Researcher: The target is a transcriptional repressor from a Chloroflexota bacterium.

Target sequence: MVETPTQAALQQTGVRLTPQRLAIAGLLSQTGKEASAQEVYDRVRRRHPYIGRATVFRSLDRLVAAGLAQRLERPGHVSAYVWCEPGHHHHLICTTCRNVEDLGEDAVAPLAASIAHERGFRVDHATLDFYGECRNCSSRHGRGKPVATRKRKELTNRASR

Starting minibinder: NKKRKKKRRAFLLFVLRMMIAEVKSKNKKLYKEAKELMEKYEKSGDEKLLEKAIDIAFKAINQ

Structure prediction before any mutation:
């Protein structure tokens, strides 16, 4: 019998997938994007209006403890969460569309080898998350020039009358 | 990437199976409906069927 990484992680950590946690895990993984705890709560309560905010936030913490989510920090000390497979440590996170891509160990291995060779430092573990813009979002900018997005000054001039 | 998308779908299917087990004792009609959609998803790979099955299971668990 083949045990999935998820089953193994739940068994090892003792984290139980209650009905509320199942719903939250499903919603988090469904989009393929990172989400704040508030964004997760807003989505969950539309379908499950009786669920408490504290229950959602605690469930996200439990998923992180089980290695089924990774906690990220957005500006302003807002926690965000991304679904991940247990033991997976490297991601590319698009700050424009919030899509998340896995970055495999083979992409990190040359850096680890360089450190071992040049510094004599044994690399046992690394966690690398890169924040930037995915190819799809970059393609849109490549078609058009960056445009100043602050047109409020022009509208404010009208209001001064 | 395609590899992460496949892993995400496998995880969603795992979640759905666990939720369907909870639904069976609560609402046999919604259980059958969600199970049928899950089976159609497994044959076709149409992610919309998976999403719909999860939605039905979510609804049933909290009623």

Modeller: All structures and binding effects here are computed, and however believable, none has been measured.

Researcher: What happens with R4→W, K7→A and N62→R in the binder?

Modeller: R4 lies against the target's W83 and V100 to D102, with backbone hydrogen bonds and a salt bridge to D102. K7 pairs with target E85, and N62 has no stable contact. The predicted loss is large, and no reliable pose emerges. Removing positive charge beside those acidic residues may be responsible.

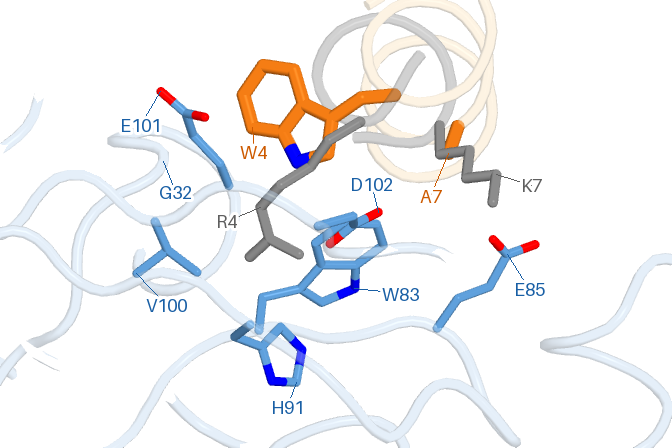
R4→W and K7→A overlaid on the parent's pose near target W83, E85 and D102, with old side chains gray, new ones orange and target residues blue. Throughout, dashed lines are the polar contacts of just the one model drawn; the text counts only contacts that most of the models share.

Researcher: What about R17→K, L30→K and F58→Y?

Modeller: Of these, only F58 holds steady contacts, with target A23 and H48. Predicted affinity is much lower, and the binder's placement is uncertain. The added hydroxyl may fit poorly, or lysine at 30 may disturb the binder's own fold.

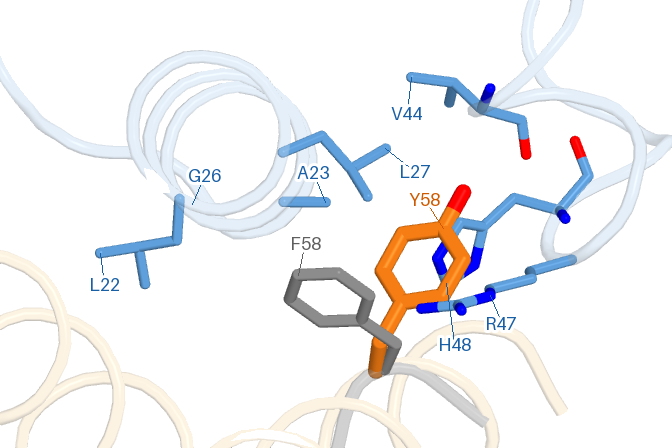
F58→Y overlaid on the parent's pose near target A23 and H48.

Researcher: And R4→A, K7→A and N62→E?

Modeller: R4 and K7 form the salt bridges to target D102 and E85, while N62 has no regular partner. This is predicted to be very harmful, leaving no dependable pose. Alanine can supply neither the charge nor the reach of those long side chains.

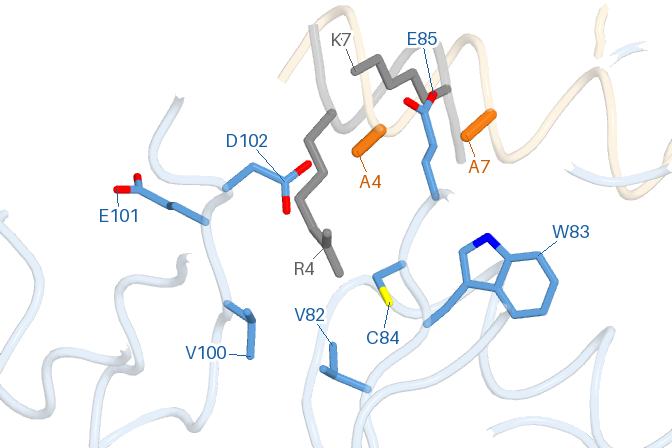
R4→A and K7→A near target W83, E85 and D102.

Researcher: How do F11→H and K59→I fare?

Modeller: F11 nestles among the target's T6, A25, S29, L68 and W83, whereas K59 only grazes target H48. The predicted effect is strongly negative, with no settled arrangement. Histidine is probably too polar for that largely hydrophobic patch, though its effect isn't isolated.

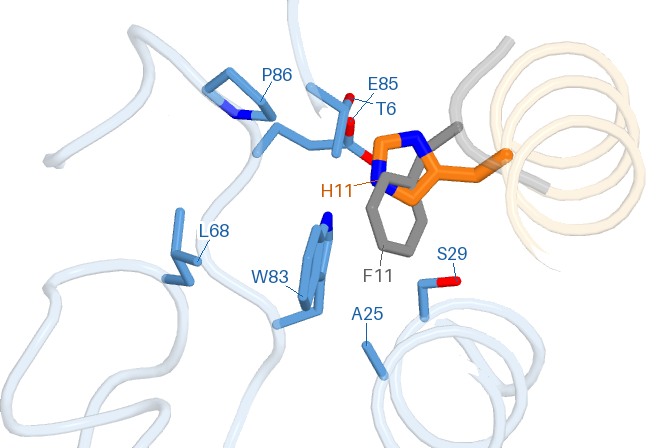
F11→H near target T6, A25, L68 and W83.

Researcher: Suppose the swaps are R4→Y, V15→M and F58→Y?

Modeller: R4 pairs with target D102, V15 touches target L22, and F58 meets target A23 and H48. Predicted affinity falls sharply and the pose is unresolved. Tyrosine cannot form the salt bridge, and either of the other swaps could crowd the interface.

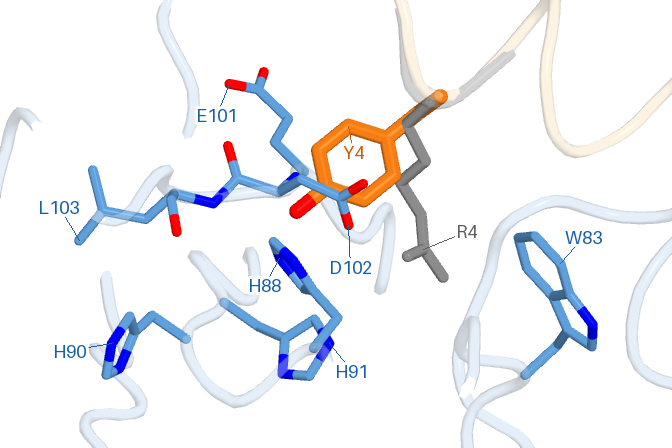
R4→Y overlaid on the parent's pose near target W83, E101 and D102.

Researcher: What do F11→S, V15→H and M19→V do?

Modeller: F11 covers the patch around target L68 and W83, and V15 and M19 both rest on target L22. There is a predicted loss, without a trustworthy pose. Smaller or more polar side chains along the binder's first helix would plausibly bury less hydrophobic surface.

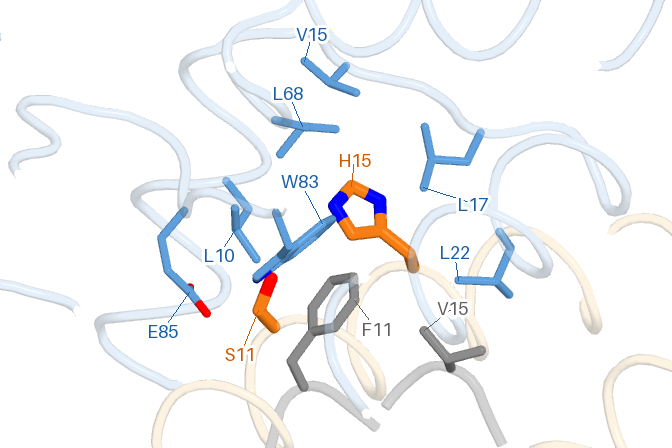
F11→S and V15→H near target L22, L68 and W83.

Researcher: What about K7→R with F58→L?

Modeller: K7 pairs with target E85, and F58 sits against target A23 and H48. The predicted gain is large, so this becomes the parent sequence. R7 hydrogen-bonds to target H88 and forms a salt bridge with D102. L58 keeps the old contacts and adds target Q20 and I51. Binder D55 also gains a hydrogen bond to target H48, and F11 reaches target G26.

Arginine's broad charged tip may span more partners, and leucine may settle better than a rigid ring. The credit can't be divided between them.

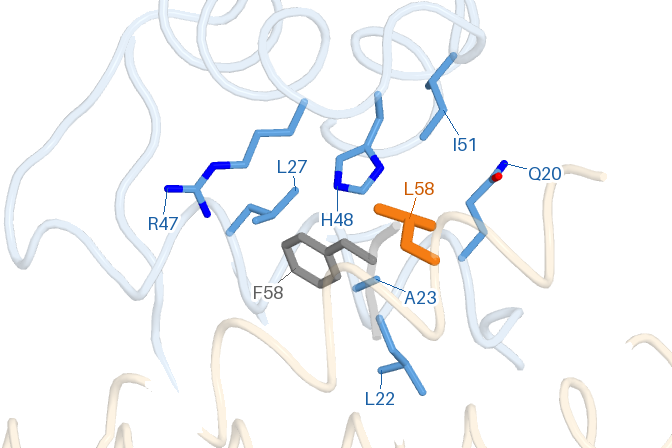
F58→L among target Q20, A23, H48 and I51.

Researcher: From that parent, what about F11→Q and F14→Y?

Modeller: F11 now contacts target T6, A25, G26 and W83, and F14 contacts target T4, T6, Q7 and L22. The pair is predicted to be very harmful, and no convincing complex forms. As with histidine and serine, a polar residue at 11 may cover the patch poorly, although the tyrosine could contribute.

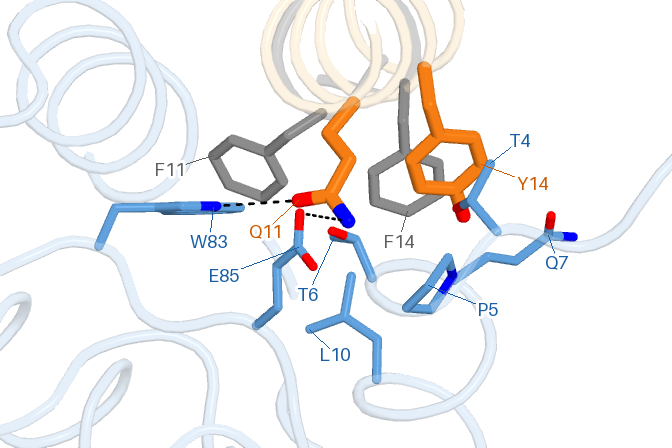
F11→Q and F14→Y near target T4, T6, Q7 and W83.

Researcher: And F14→E, M18→I and I20→L?

Modeller: F14 lies across the target's T4, T6, Q7 and L22, M18 touches that same L22, and I20 has no lasting contact. Predicted affinity is higher, and all three swaps enter the parent sequence. E14 hydrogen-bonds to target T4 and T6, including the T6 backbone. I18 contacts target T6 and L22, while L20 stays off the interface. R7 adds a salt bridge to target E85, and F11 loses target G26.

A carboxylate suits threonine hydroxyls and the exposed backbone NH groups where a helix begins, as one does here in the target. That may explain the gain, though the other swaps could share in it.

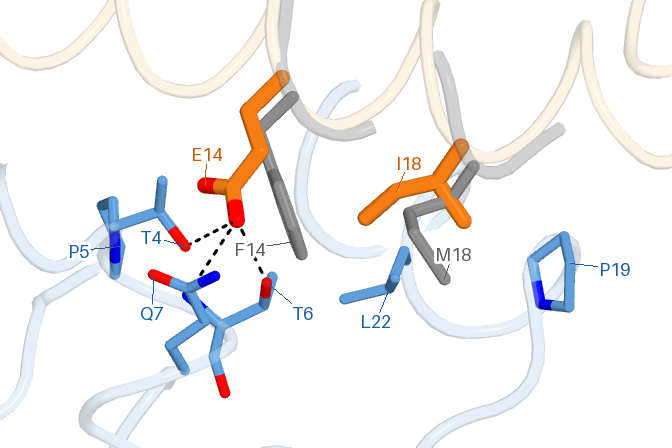
F14→E and M18→I near target T4, T6 and L22.

Researcher: How about E14→Q, E22→Y and L58→K?

Modeller: E14 bonds to the target's threonines, E22 just brushes target P19, and L58 sits among target Q20, A23, H48 and I51. The predicted loss is severe, with no clear pose. Burying a lysine where leucine fits is probably costly, and neutralizing E14 may add to that.

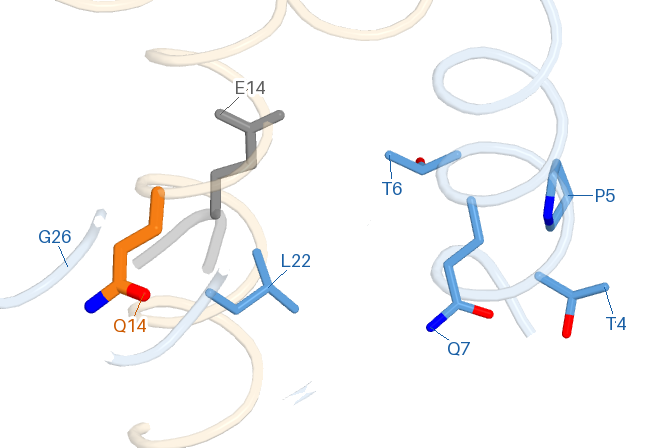
E14→Q near target T4 and T6.

Researcher: What follows from E14→Y, M19→I and K59→S?

Modeller: E14 bonds to target T4 and T6, M19 rests on target A23, and K59 skims target H48 and Y50. Predicted affinity is far lower. Y14 merely leans on target Q7. I19 spreads over target P19, L22 and A23, and S59 hydrogen-bonds to target H48. Those additions apparently cannot replace the glutamate's hydrogen bonds.

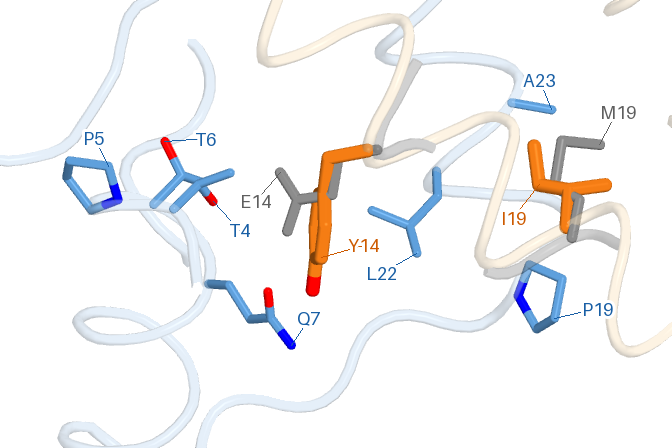
E14→Y and M19→I near target T6, Q7, P19 and A23.

Researcher: And R4→Y, M19→L and N62→D?

Modeller: R4 has its salt bridge to target D102, and M19 touches target A23. In this parent, N62 hydrogen-bonds to target Q20 and contacts Y50 and I51. The predicted effect is strongly negative. Y4 keeps arginine's packing and its bond to the target's W83 backbone, but lacks the salt bridge. L19 shifts to target P19, and D62 loses target I51. Charge at position 4 may therefore matter beyond packing, though the other swaps cloud that reading.

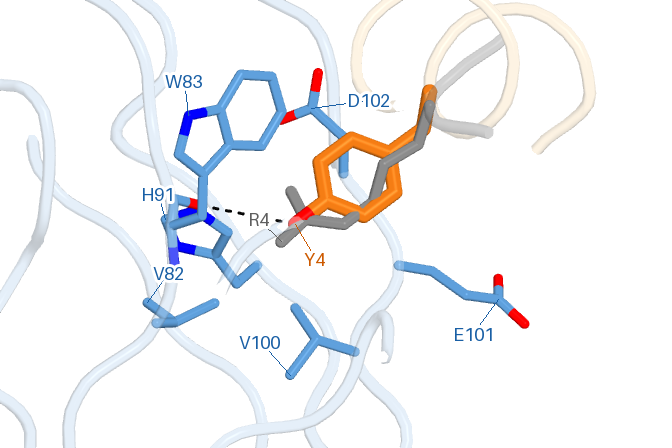
R4→Y beside target W83, V100, E101 and D102.

Researcher: What about R7→A with L12→H?

Modeller: R7 pairs with target E85 and D102 and lies against H88, while L12 touches target G26. A large loss is predicted. A7 retains only a contact with target E85. H12 hydrogen-bonds to target S29 and touches Q30, and binder R4 and R8 gain bonds to the target's backbone. The missing salt bridges seem to outweigh these additions.

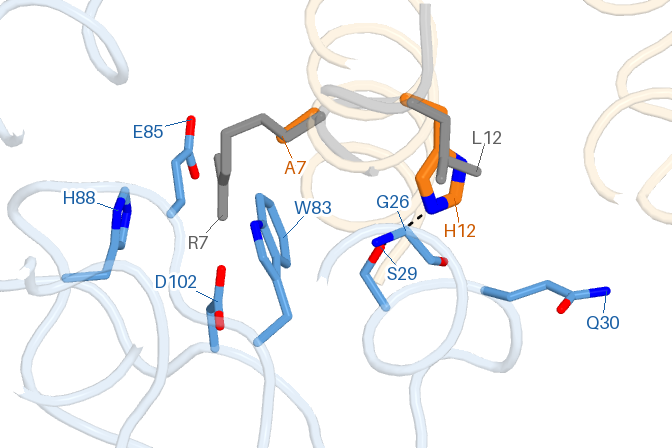
L12→H and R7→A near target S29, Q30, E85 and D102.

Researcher: How do R4→Q, R7→P and V15→L fare?

Modeller: The arginines engage the target's acidic E85 and D102, and V15 touches target L22. The variant is predicted to be very harmful and has no reliable placement. Both positive charges go, and proline is likely to distort the binder's first helix.

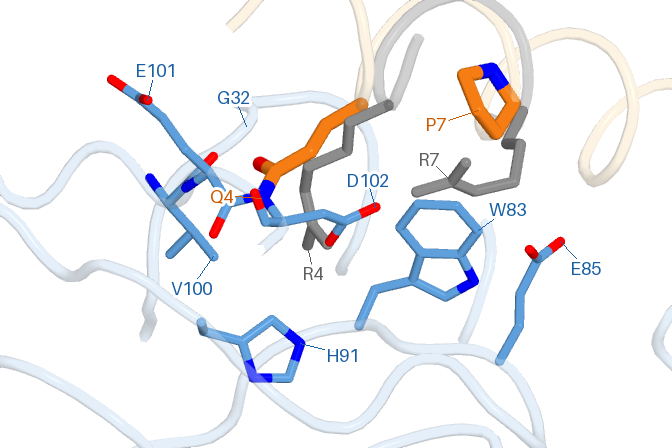
R4→Q and R7→P overlaid on the parent's pose near target W83, E85 and D102.

Researcher: And E14→P with L58→V?

Modeller: E14 bonds to target T4 and T6, and L58 fills the space between target A23 and I51. Predicted affinity drops steeply, with the pose undetermined. Proline can't reproduce those bonds and strains a helix, while valine may be too short for the space.

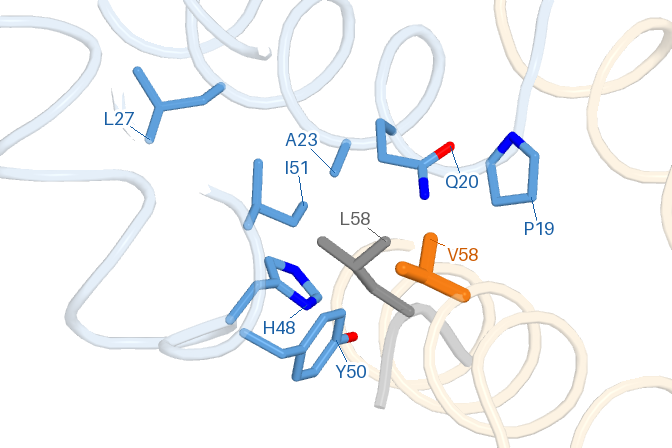
L58→V near target Q20, A23, H48 and I51.

Researcher: What about N1→Y and E14→Q?

Modeller: N1 only brushes target E101 and D102, and E14 bonds to the threonines, including target T6's backbone. The predicted effect is negative. Y1 still only grazes target E101. Q14 keeps hydrogen bonds to target T4 and T6 but loses the backbone one. With position 1 so peripheral, this suggests that the charged carboxylate suits the site better than a similarly shaped amide.

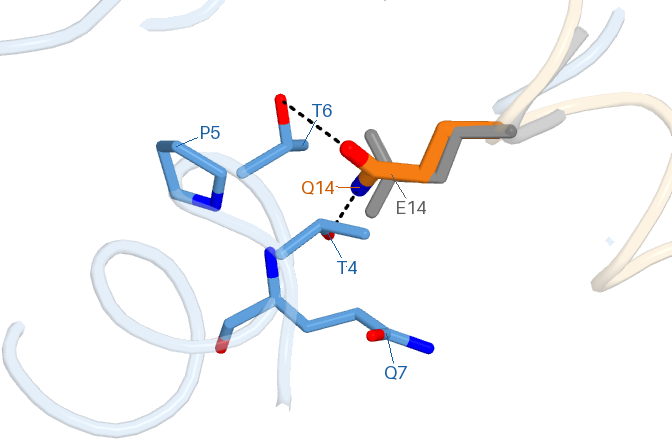
E14→Q beside target T4, P5, T6 and Q7.

Researcher: What happens with R4→I, F11→P and N62→F?

Modeller: R4 pairs with target D102, F11 contacts target P5, A25, L68 and W83, and N62 bonds to target Q20. The predicted loss is large, and no credible pose remains. A salt bridge, an aromatic anchor and a polar partner are removed together, and proline may also kink the helix.

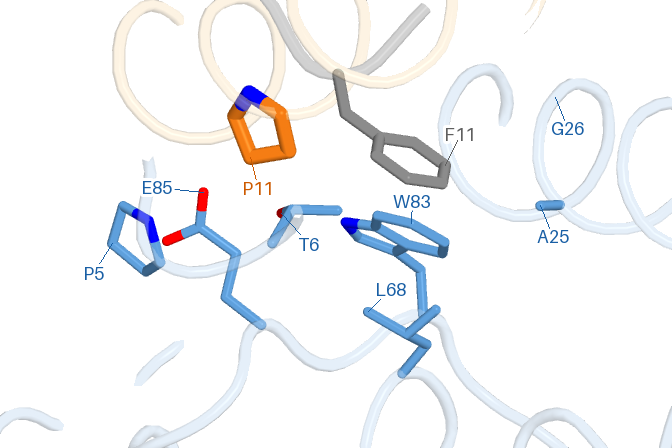
F11→P near target P5, A25, L68 and W83.

Researcher: And I18→H with L58→Q?

Modeller: I18 rests on target T6 and L22, and L58 on target Q20, A23, H48 and I51. Predicted affinity is much lower, and the binder's position is unclear. Both swaps put polar groups where hydrophobic side chains pack, which probably makes burial less favorable.

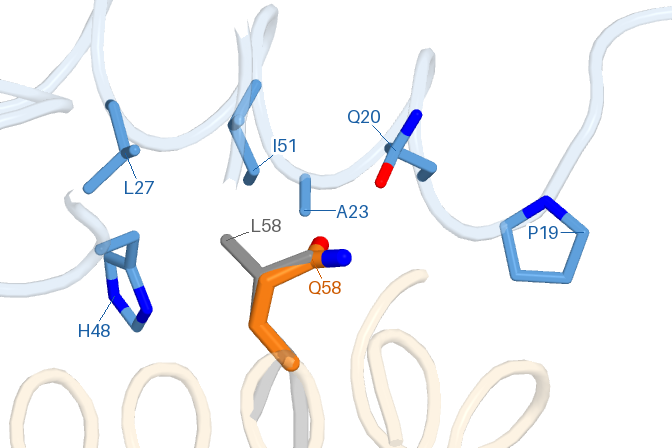
L58→Q overlaid on the parent's pose near target Q20, A23, H48 and I51.

Researcher: Which design comes out best overall?

Modeller: The one carrying K7→R, F14→E, M18→I, I20→L and F58→L. Its predicted affinity is far higher than the starting design's, and its modelled interface is confident.

Final sequence: NKKRKKRRRAFLLEVLRIMLAEVKSKNKKLYKEAKELMEKYEKSGDEKLLEKAIDIALKAINQ

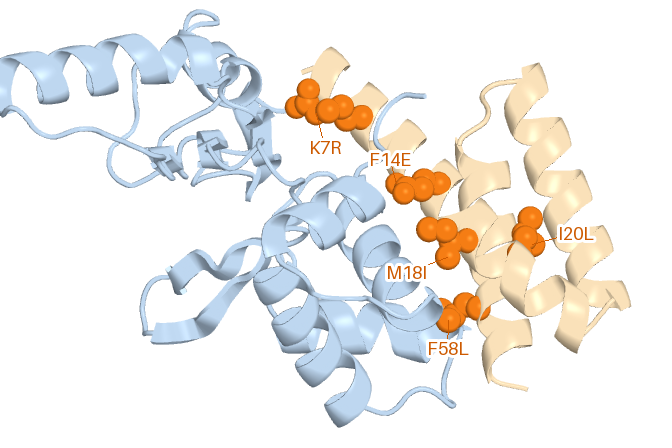
The final complex, with the target pale blue, the binder pale orange and side chains that differ from the start as orange spheres.

Researcher: So what does this target want from a binder?

Modeller: The predictions favor arginines at binder positions 4 and 7, facing target E85 and D102, and phenylalanine at 11, against target A25, L68 and W83. They favor glutamate at 14, bonding to target T4 and T6, with hydrophobic V15, I18 and M19 along target L22 and A23. On the binder's third helix, leucine at 58 fits between target A23, H48 and I51. It is flanked by D55, which pairs with target R47, and N62, which bonds to target Q20.

They disfavor neutral residues at 4 and 7, polar ones at 11 or 58, replacing the glutamate at 14, and prolines in the first helix. Extra contacts elsewhere don't appear to make up for those losses. Because every variant combines swaps, each single-position preference remains an inference.